Engineer: The target is a DUF433 domain-containing protein from the Bacteroidota/Chlorobiota group: MNYGAINIDYETMGGTPVFTGTRVPIQTLFDYIEGGDDLNEFLDDYPTVLKEVAIQVLEMAKKTLTNEKMLYENFAG

The starting antibody Fv, numbered sequentially along each chain, is: VH: QVQLVQSGAEVKKPGASVKVSCKASGYTFTDFDIHWVRQAPGQGLEWMGYIRPESGRTKYNEKFRGKATMTSDTSASTAYMELSSLRSDDTAVYYCARQDPERNVMDYWGQGTTVTVSS VL: DIVMTQSPSTLSASVGDRVTITCKASQDIHFLLAWYQQKPGKAPKLLISDASSLQSGVPSRFSGSGSGTEFTLTISSLQPDDFATYFCQQYYKPPSTFGQGTKLEIK

Analyst: Every structure and binding outcome here is a prediction, and nothing is measured.

Engineer: The first trial is light-chain D50S/Y92D. What do those residues touch?

Analyst: Light-chain Asp50 forms a salt bridge with target Arg23, while Tyr92 rests on target Pro25 and hydrogen-bonds to target Asp31. The variant comes out far behind the start in the prediction, with no reliable placement on the target. Serine gives up the charge pair, and the new aspartate may repel Asp31, but either change could be responsible. The start remains the current lead.

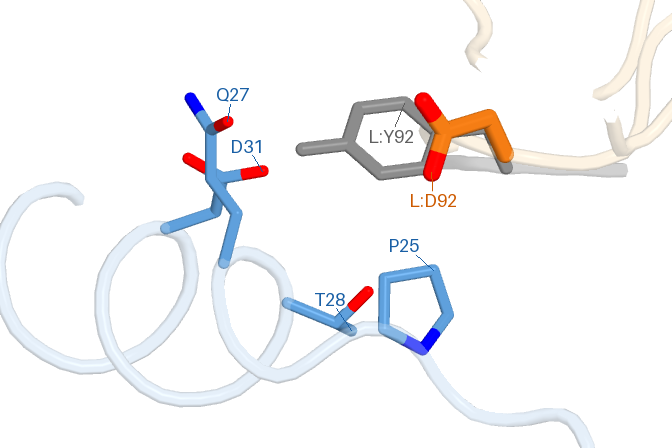
Light-chain Y92D beside target Pro25, Thr28 and Asp31, with the old side chain gray, the new one orange and target residues blue. Here and below, any dashes link polar atoms that lie close in one sampled model; only those that persist from model to model count as bonds in the text.

Engineer: What about heavy-chain R52H with light-chain H30Y?

Analyst: Heavy-chain Arg52 hydrogen-bonds to the backbone of target Asp44 and lies against target Pro47. Light-chain His30 touches target Thr16 and hydrogen-bonds to target Gln27. The pair is predicted to impair binding and is dropped. The modelled complex is too uncertain to show new contacts. Histidine may fall short of the backbone that arginine reaches, though its effect is not isolated.

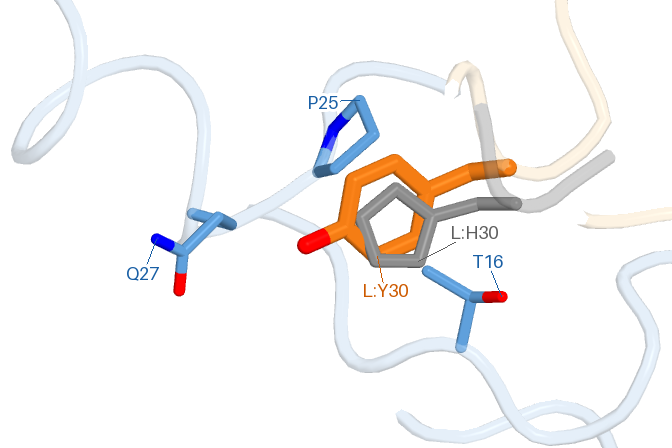
Light-chain H30Y with target Thr16, Pro25 and Gln27.

Engineer: How does heavy-chain N104M fare?

Analyst: Asn104, in heavy-chain CDR3, only grazes target Val24. The change is predicted to improve binding, and this variant becomes the current lead. Methionine settles against target Arg23, Val24 and Tyr46. Its longer, flexible, nonpolar side chain probably suits the valine, the aromatic ring and the arginine's carbon stem better than a short polar amide does.

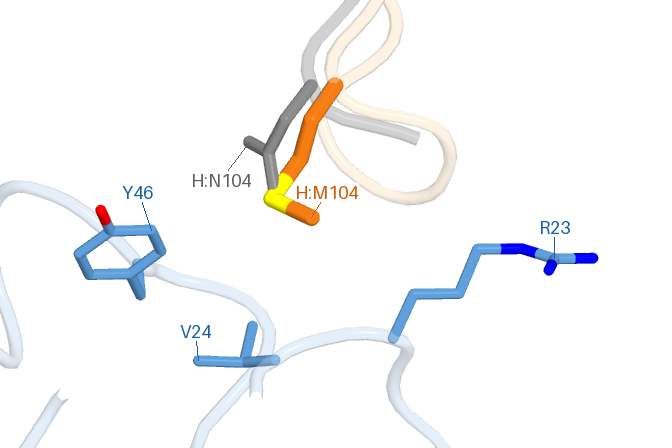
Heavy-chain N104M with target Arg23, Val24 and Tyr46.

Engineer: And heavy-chain M104G, at the same position?

Analyst: That replaces the methionine lying against target Arg23, Val24 and Tyr46. The variant is expected to be a much weaker binder, so methionine stays. Glycine makes no lasting contact with the target, although light-chain His30 gains some packing against target Gln27. Together with the asparagine result, this suggests that the patch rewards being filled. Glycine may also loosen the loop.

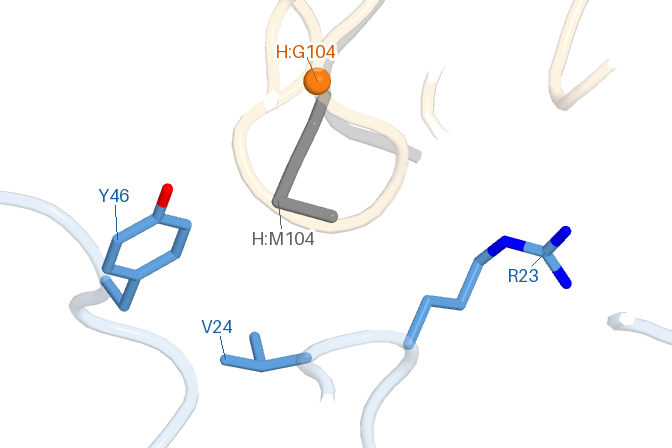
Heavy-chain M104G with target Arg23, Val24 and Tyr46.

Engineer: What happens with heavy-chain Y50R and light-chain P94A?

Analyst: Heavy-chain Tyr50 hydrogen-bonds to target Asp45, and light-chain Pro94 just brushes target Tyr32 and Tyr46. The variant is about level by the score, so the current lead stands. The new arginine forms salt bridges with target Asp44 and Asp45, while the alanine has no steady partner. Meanwhile, heavy-chain Arg57 loses its bridges to target Glu41 and Asp45. The arginines may be competing for one acidic patch, leaving little net gain.

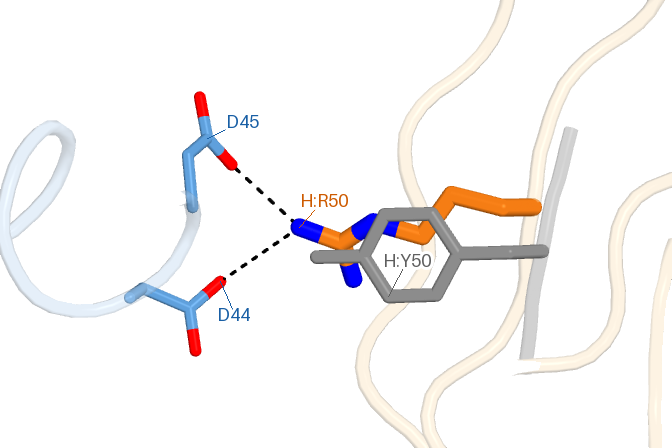
Heavy-chain Y50R with target Asp44 and Asp45.

Engineer: Next is heavy-chain K59H with light-chain Y92Q. How does it compare?

Analyst: Heavy-chain Lys59 forms salt bridges with target Glu41 and Asp45. Light-chain Tyr92 touches target Pro25, hydrogen-bonds to target Asp31 and has a backbone hydrogen bond with target Tyr46. This pair comes out ahead in the prediction, and both changes enter the current lead.

Heavy-chain His59 lies against target Asp45 and hydrogen-bonds to it. Light-chain Gln92 keeps the bonds to target Asp31 and Tyr46 and adds bonding to target Thr28. Light-chain His30 and Pro94 also gain packing against target Gln27 and Tyr32, respectively. A closer fit may outweigh the lost salt bridges, but neither change can take the credit alone.

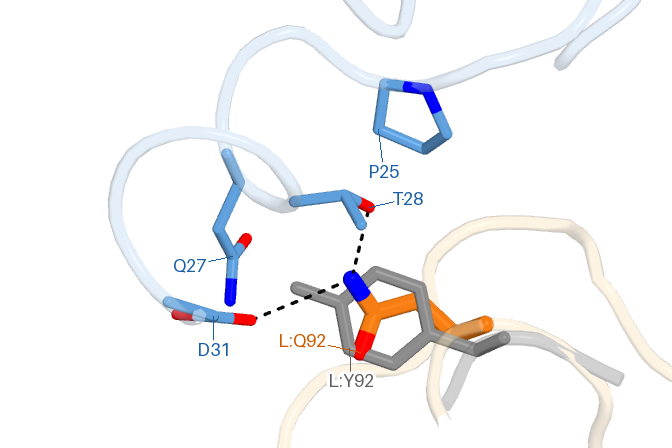
Light-chain Y92Q with target Pro25, Gln27, Thr28 and Asp31.

Engineer: What does light-chain L32Y do?

Analyst: Leu32, in light-chain CDR1, sits against target Pro25. The change is predicted to diminish binding sharply and is not kept. Tyrosine still touches Pro25 and even adds a hydrogen bond to the backbone of target Arg23, so the contacts do not explain the result. Perhaps the larger ring strains a space that fits leucine.

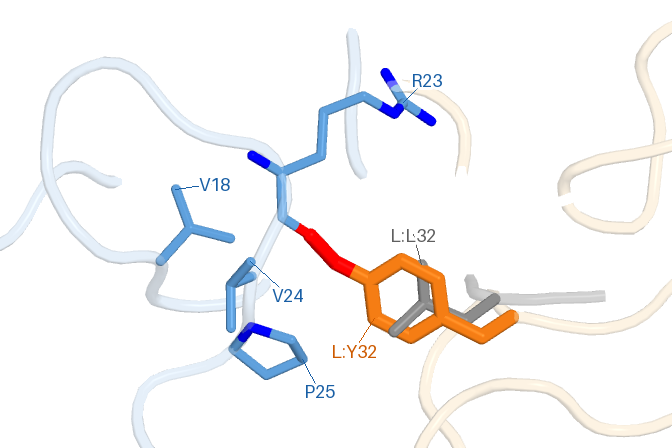
Light-chain L32Y with target Val18, Arg23, Val24 and Pro25.

Engineer: And light-chain D50W/K93M?

Analyst: Light-chain Asp50 supplies the salt bridge to target Arg23, and Lys93, in that chain's CDR3, leans on target Asp31. The variant is far inferior by the score, leaving the current lead in place. Tryptophan lies against Arg23 but cannot pair with its charge, while methionine reaches target Asp31 and Tyr32. The lost salt bridge is a plausible cause, although both trials that remove it also carry another change.

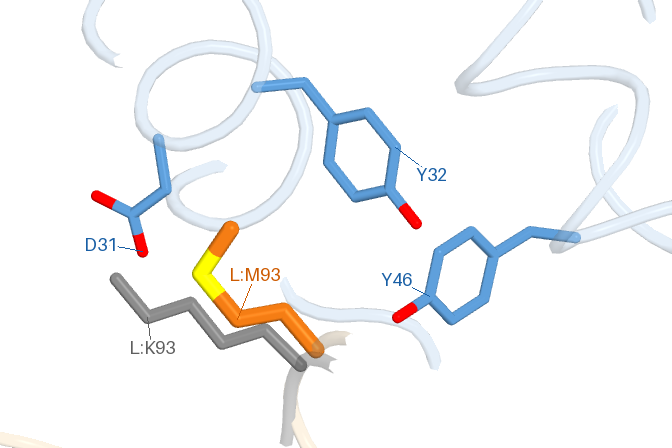
Light-chain K93M with target Asp31, Tyr32 and Tyr46.

Engineer: How about heavy-chain R57Y with light-chain H30S?

Analyst: Heavy-chain Arg57 forms salt bridges with target Glu41, Asp44 and Asp45. Light-chain His30 touches target Thr16, Pro25 and Gln27, hydrogen-bonding to the glutamine. This variant is expected to be a far weaker binder and is set aside. It has no dependable bound arrangement. Tyrosine removes a positive charge facing the acidic patch, and serine offers much less surface than histidine, so both could contribute.

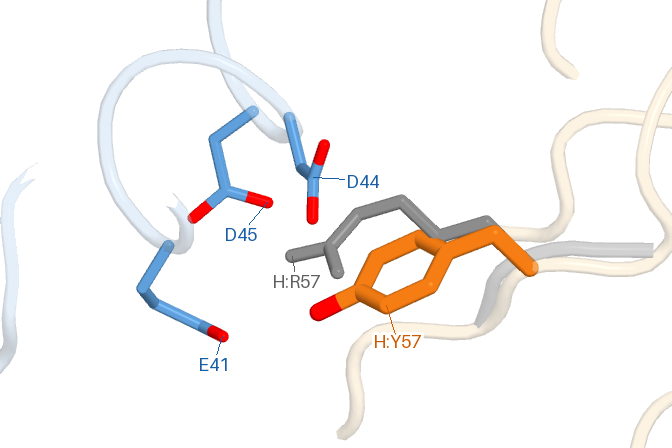
Heavy-chain R57Y, laid onto the earlier design's pose, with target Glu41, Asp44 and Asp45.

Engineer: What about heavy-chain H59Y alone?

Analyst: Heavy-chain His59 rests against target Asp45 and hydrogen-bonds to it. Tyrosine is predicted to impair binding severely, so histidine stays. The antibody can no longer be placed with confidence. Since both lysine and histidine are accommodated here, the long, rigid tyrosine may simply not fit beside Asp45.

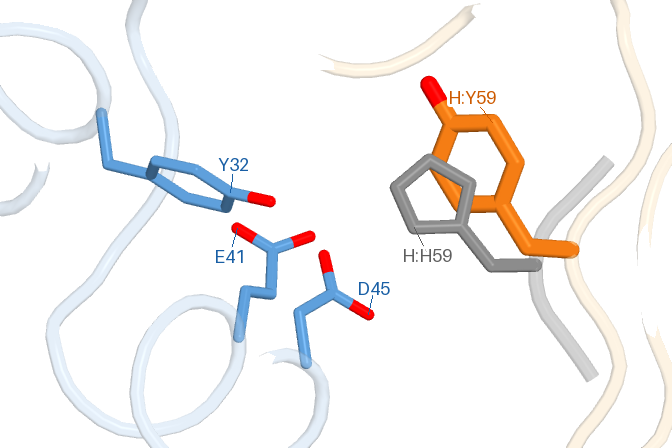
Heavy-chain H59Y with target Tyr32, Glu41 and Asp45.

Engineer: Where does heavy-chain Y50V land?

Analyst: Tyr50, in heavy-chain CDR2, hydrogen-bonds to target Asp45. Valine comes out far behind in the prediction and is not carried forward. No trustworthy complex emerges, but valine is short and its side chain cannot hydrogen-bond. The earlier variant carrying arginine here holds level, which suggests that the position needs enough length and a donor group to reach the aspartate.

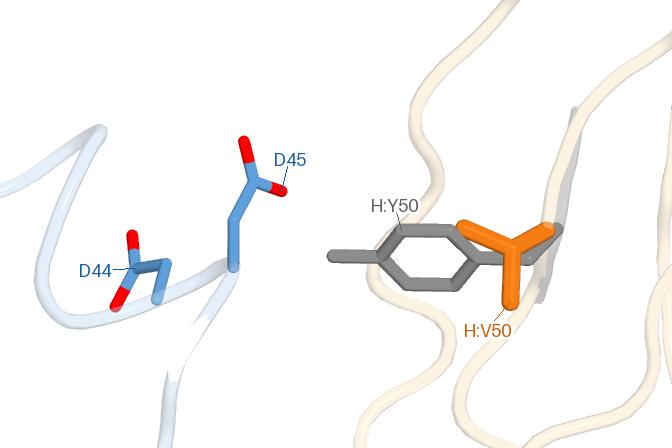
Heavy-chain Y50V, laid onto the earlier design's pose, with target Asp44 and Asp45.

Engineer: What if heavy-chain R52H is paired with light-chain Y91V?

Analyst: Heavy-chain Arg52 still engages target Pro47 and the backbone of target Asp44, while light-chain Tyr91 only skims target Tyr46. The pair is predicted to diminish binding greatly, and the current lead is unchanged. The binding geometry is too uncertain to read. Both trials containing R52H fall behind, which casts suspicion on it without isolating it. Light-chain Tyr91 might also support the antibody's own loops despite its slight target contact.

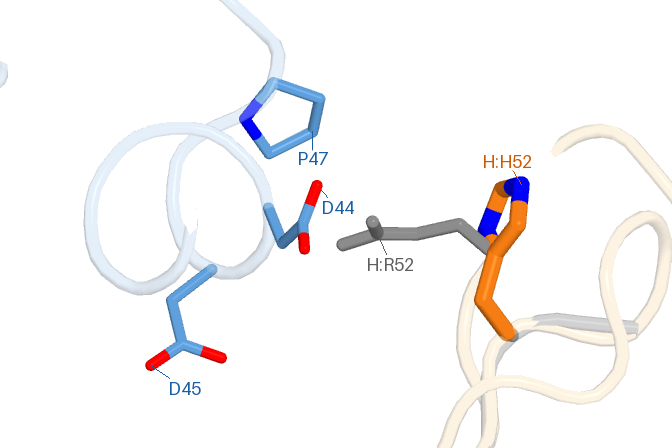
Heavy-chain R52H, laid onto the earlier design's pose, with target Asp44, Asp45 and Pro47.

Engineer: How does light-chain Q92Y/K93L compare?

Analyst: Light-chain Gln92 hydrogen-bonds with target Thr28, Asp31 and Tyr46, and its neighbour Lys93 touches target Asp31. The variant is superior by the score and becomes the current lead. The restored tyrosine covers target Pro25 and Thr28 while keeping the bonds to Asp31 and Tyr46. Leucine lies against target Asp31 and Tyr32. Elsewhere, heavy-chain Arg57 loses its bridge to target Glu41. Broader nonpolar packing probably helps, though the share of each change is unknown. This also cautions against crediting glutamine for the earlier paired gain.

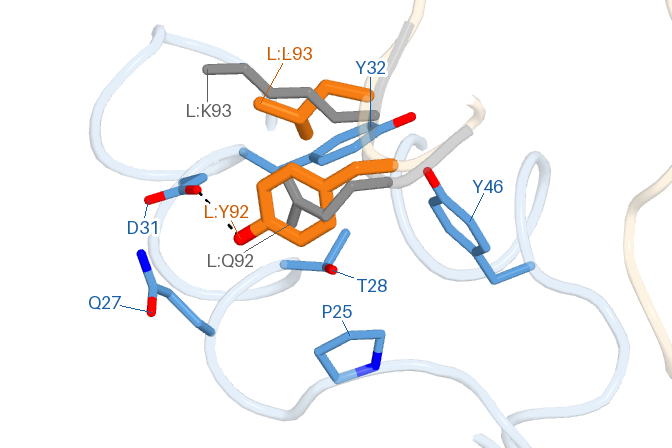
Light-chain Q92Y/K93L with target Pro25, Thr28, Asp31, Tyr32 and Tyr46.

Engineer: What comes of light-chain F31L/L93I?

Analyst: Light-chain Phe31 spans target Met13, Thr16, Val18 and Arg23, and light-chain Leu93 touches target Asp31 and Tyr32. The variant is expected to be a weaker binder and is dropped. Of those partners, the new leucine keeps only Met13 and the isoleucine only Tyr32. Light-chain Leu32 and Tyr92 pick up packing against target Met13 and Asp31, respectively, apparently without making up the difference. Losing the broad ring may be the main cost, but isoleucine's different branching could matter too.

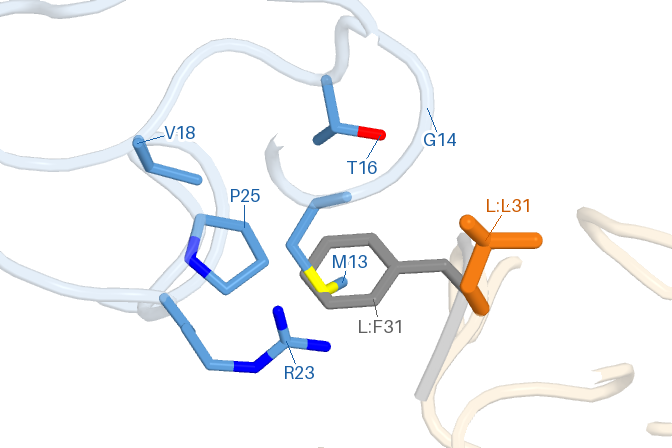
Light-chain F31L with target Met13, Thr16, Val18 and Arg23.

Engineer: And light-chain H30F?

Analyst: In the current lead, light-chain His30 sits against target Thr16 and Pro25. Predicted binding is essentially unchanged, so histidine is retained. Phenylalanine keeps those contacts and adds target Gln27. Either ring seems able to cover this surface, and the added contact brings no clear benefit.

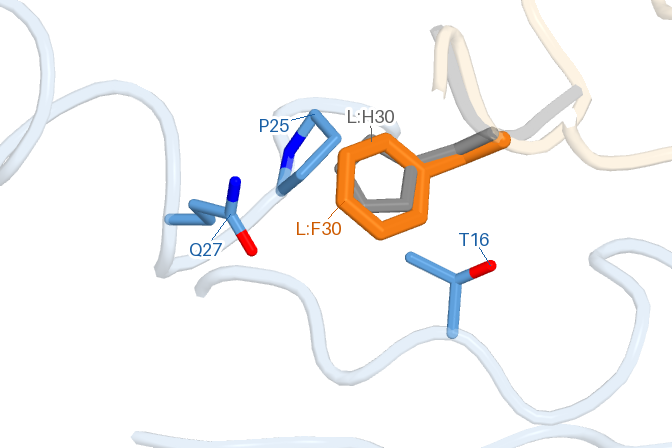
Light-chain H30F with target Thr16, Pro25 and Gln27.

Engineer: Which design ranks highest overall?

Analyst: The one carrying heavy-chain N104M/K59H and light-chain K93L, with light-chain position 92 back at tyrosine. It comes out far ahead of the start in the prediction, and its interface is modelled with confidence.

Its sequence is: VH: QVQLVQSGAEVKKPGASVKVSCKASGYTFTDFDIHWVRQAPGQGLEWMGYIRPESGRTHYNEKFRGKATMTSDTSASTAYMELSSLRSDDTAVYYCARQDPERMVMDYWGQGTTVTVSS VL: DIVMTQSPSTLSASVGDRVTITCKASQDIHFLLAWYQQKPGKAPKLLISDASSLQSGVPSRFSGSGSGTEFTLTISSLQPDDFATYFCQQYYLPPSTFGQGTKLEIK

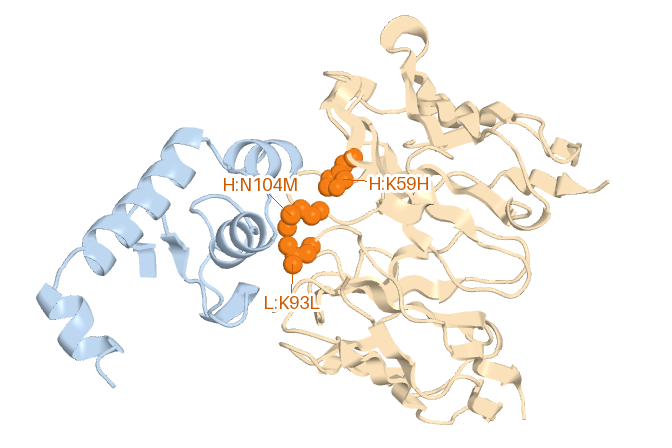
The whole final complex, with the target pale blue, the binder pale orange and the side chains that differ from the start as orange spheres.

Engineer: So what does this target want from a binder?

Analyst: Facing target Asp44 and Asp45, the predictions favor hydrogen-bond donors and positive charge, supplied by heavy-chain Tyr50, Arg52, Arg57 and His59. At heavy-chain 104 they favor a long nonpolar side chain, methionine, against target Arg23, Val24 and Tyr46.

On the light chain, they favor a ring at position 30 and leucine at 32, both beside target Pro25. With evidence only from paired changes, they also favor light-chain Phe31 across the patch around target Val18, light-chain Asp50 opposite target Arg23, and light-chain Tyr92 with Leu93 along the target helix bearing Thr28, Asp31 and Tyr32.

The clearest things to avoid are glycine at heavy-chain 104, valine at heavy-chain 50, and tyrosine at heavy-chain 59 or light-chain 32. The predictions appear to reward side chains that match the available space, and an extra hydrogen bond or salt bridge does not by itself ensure a higher rank.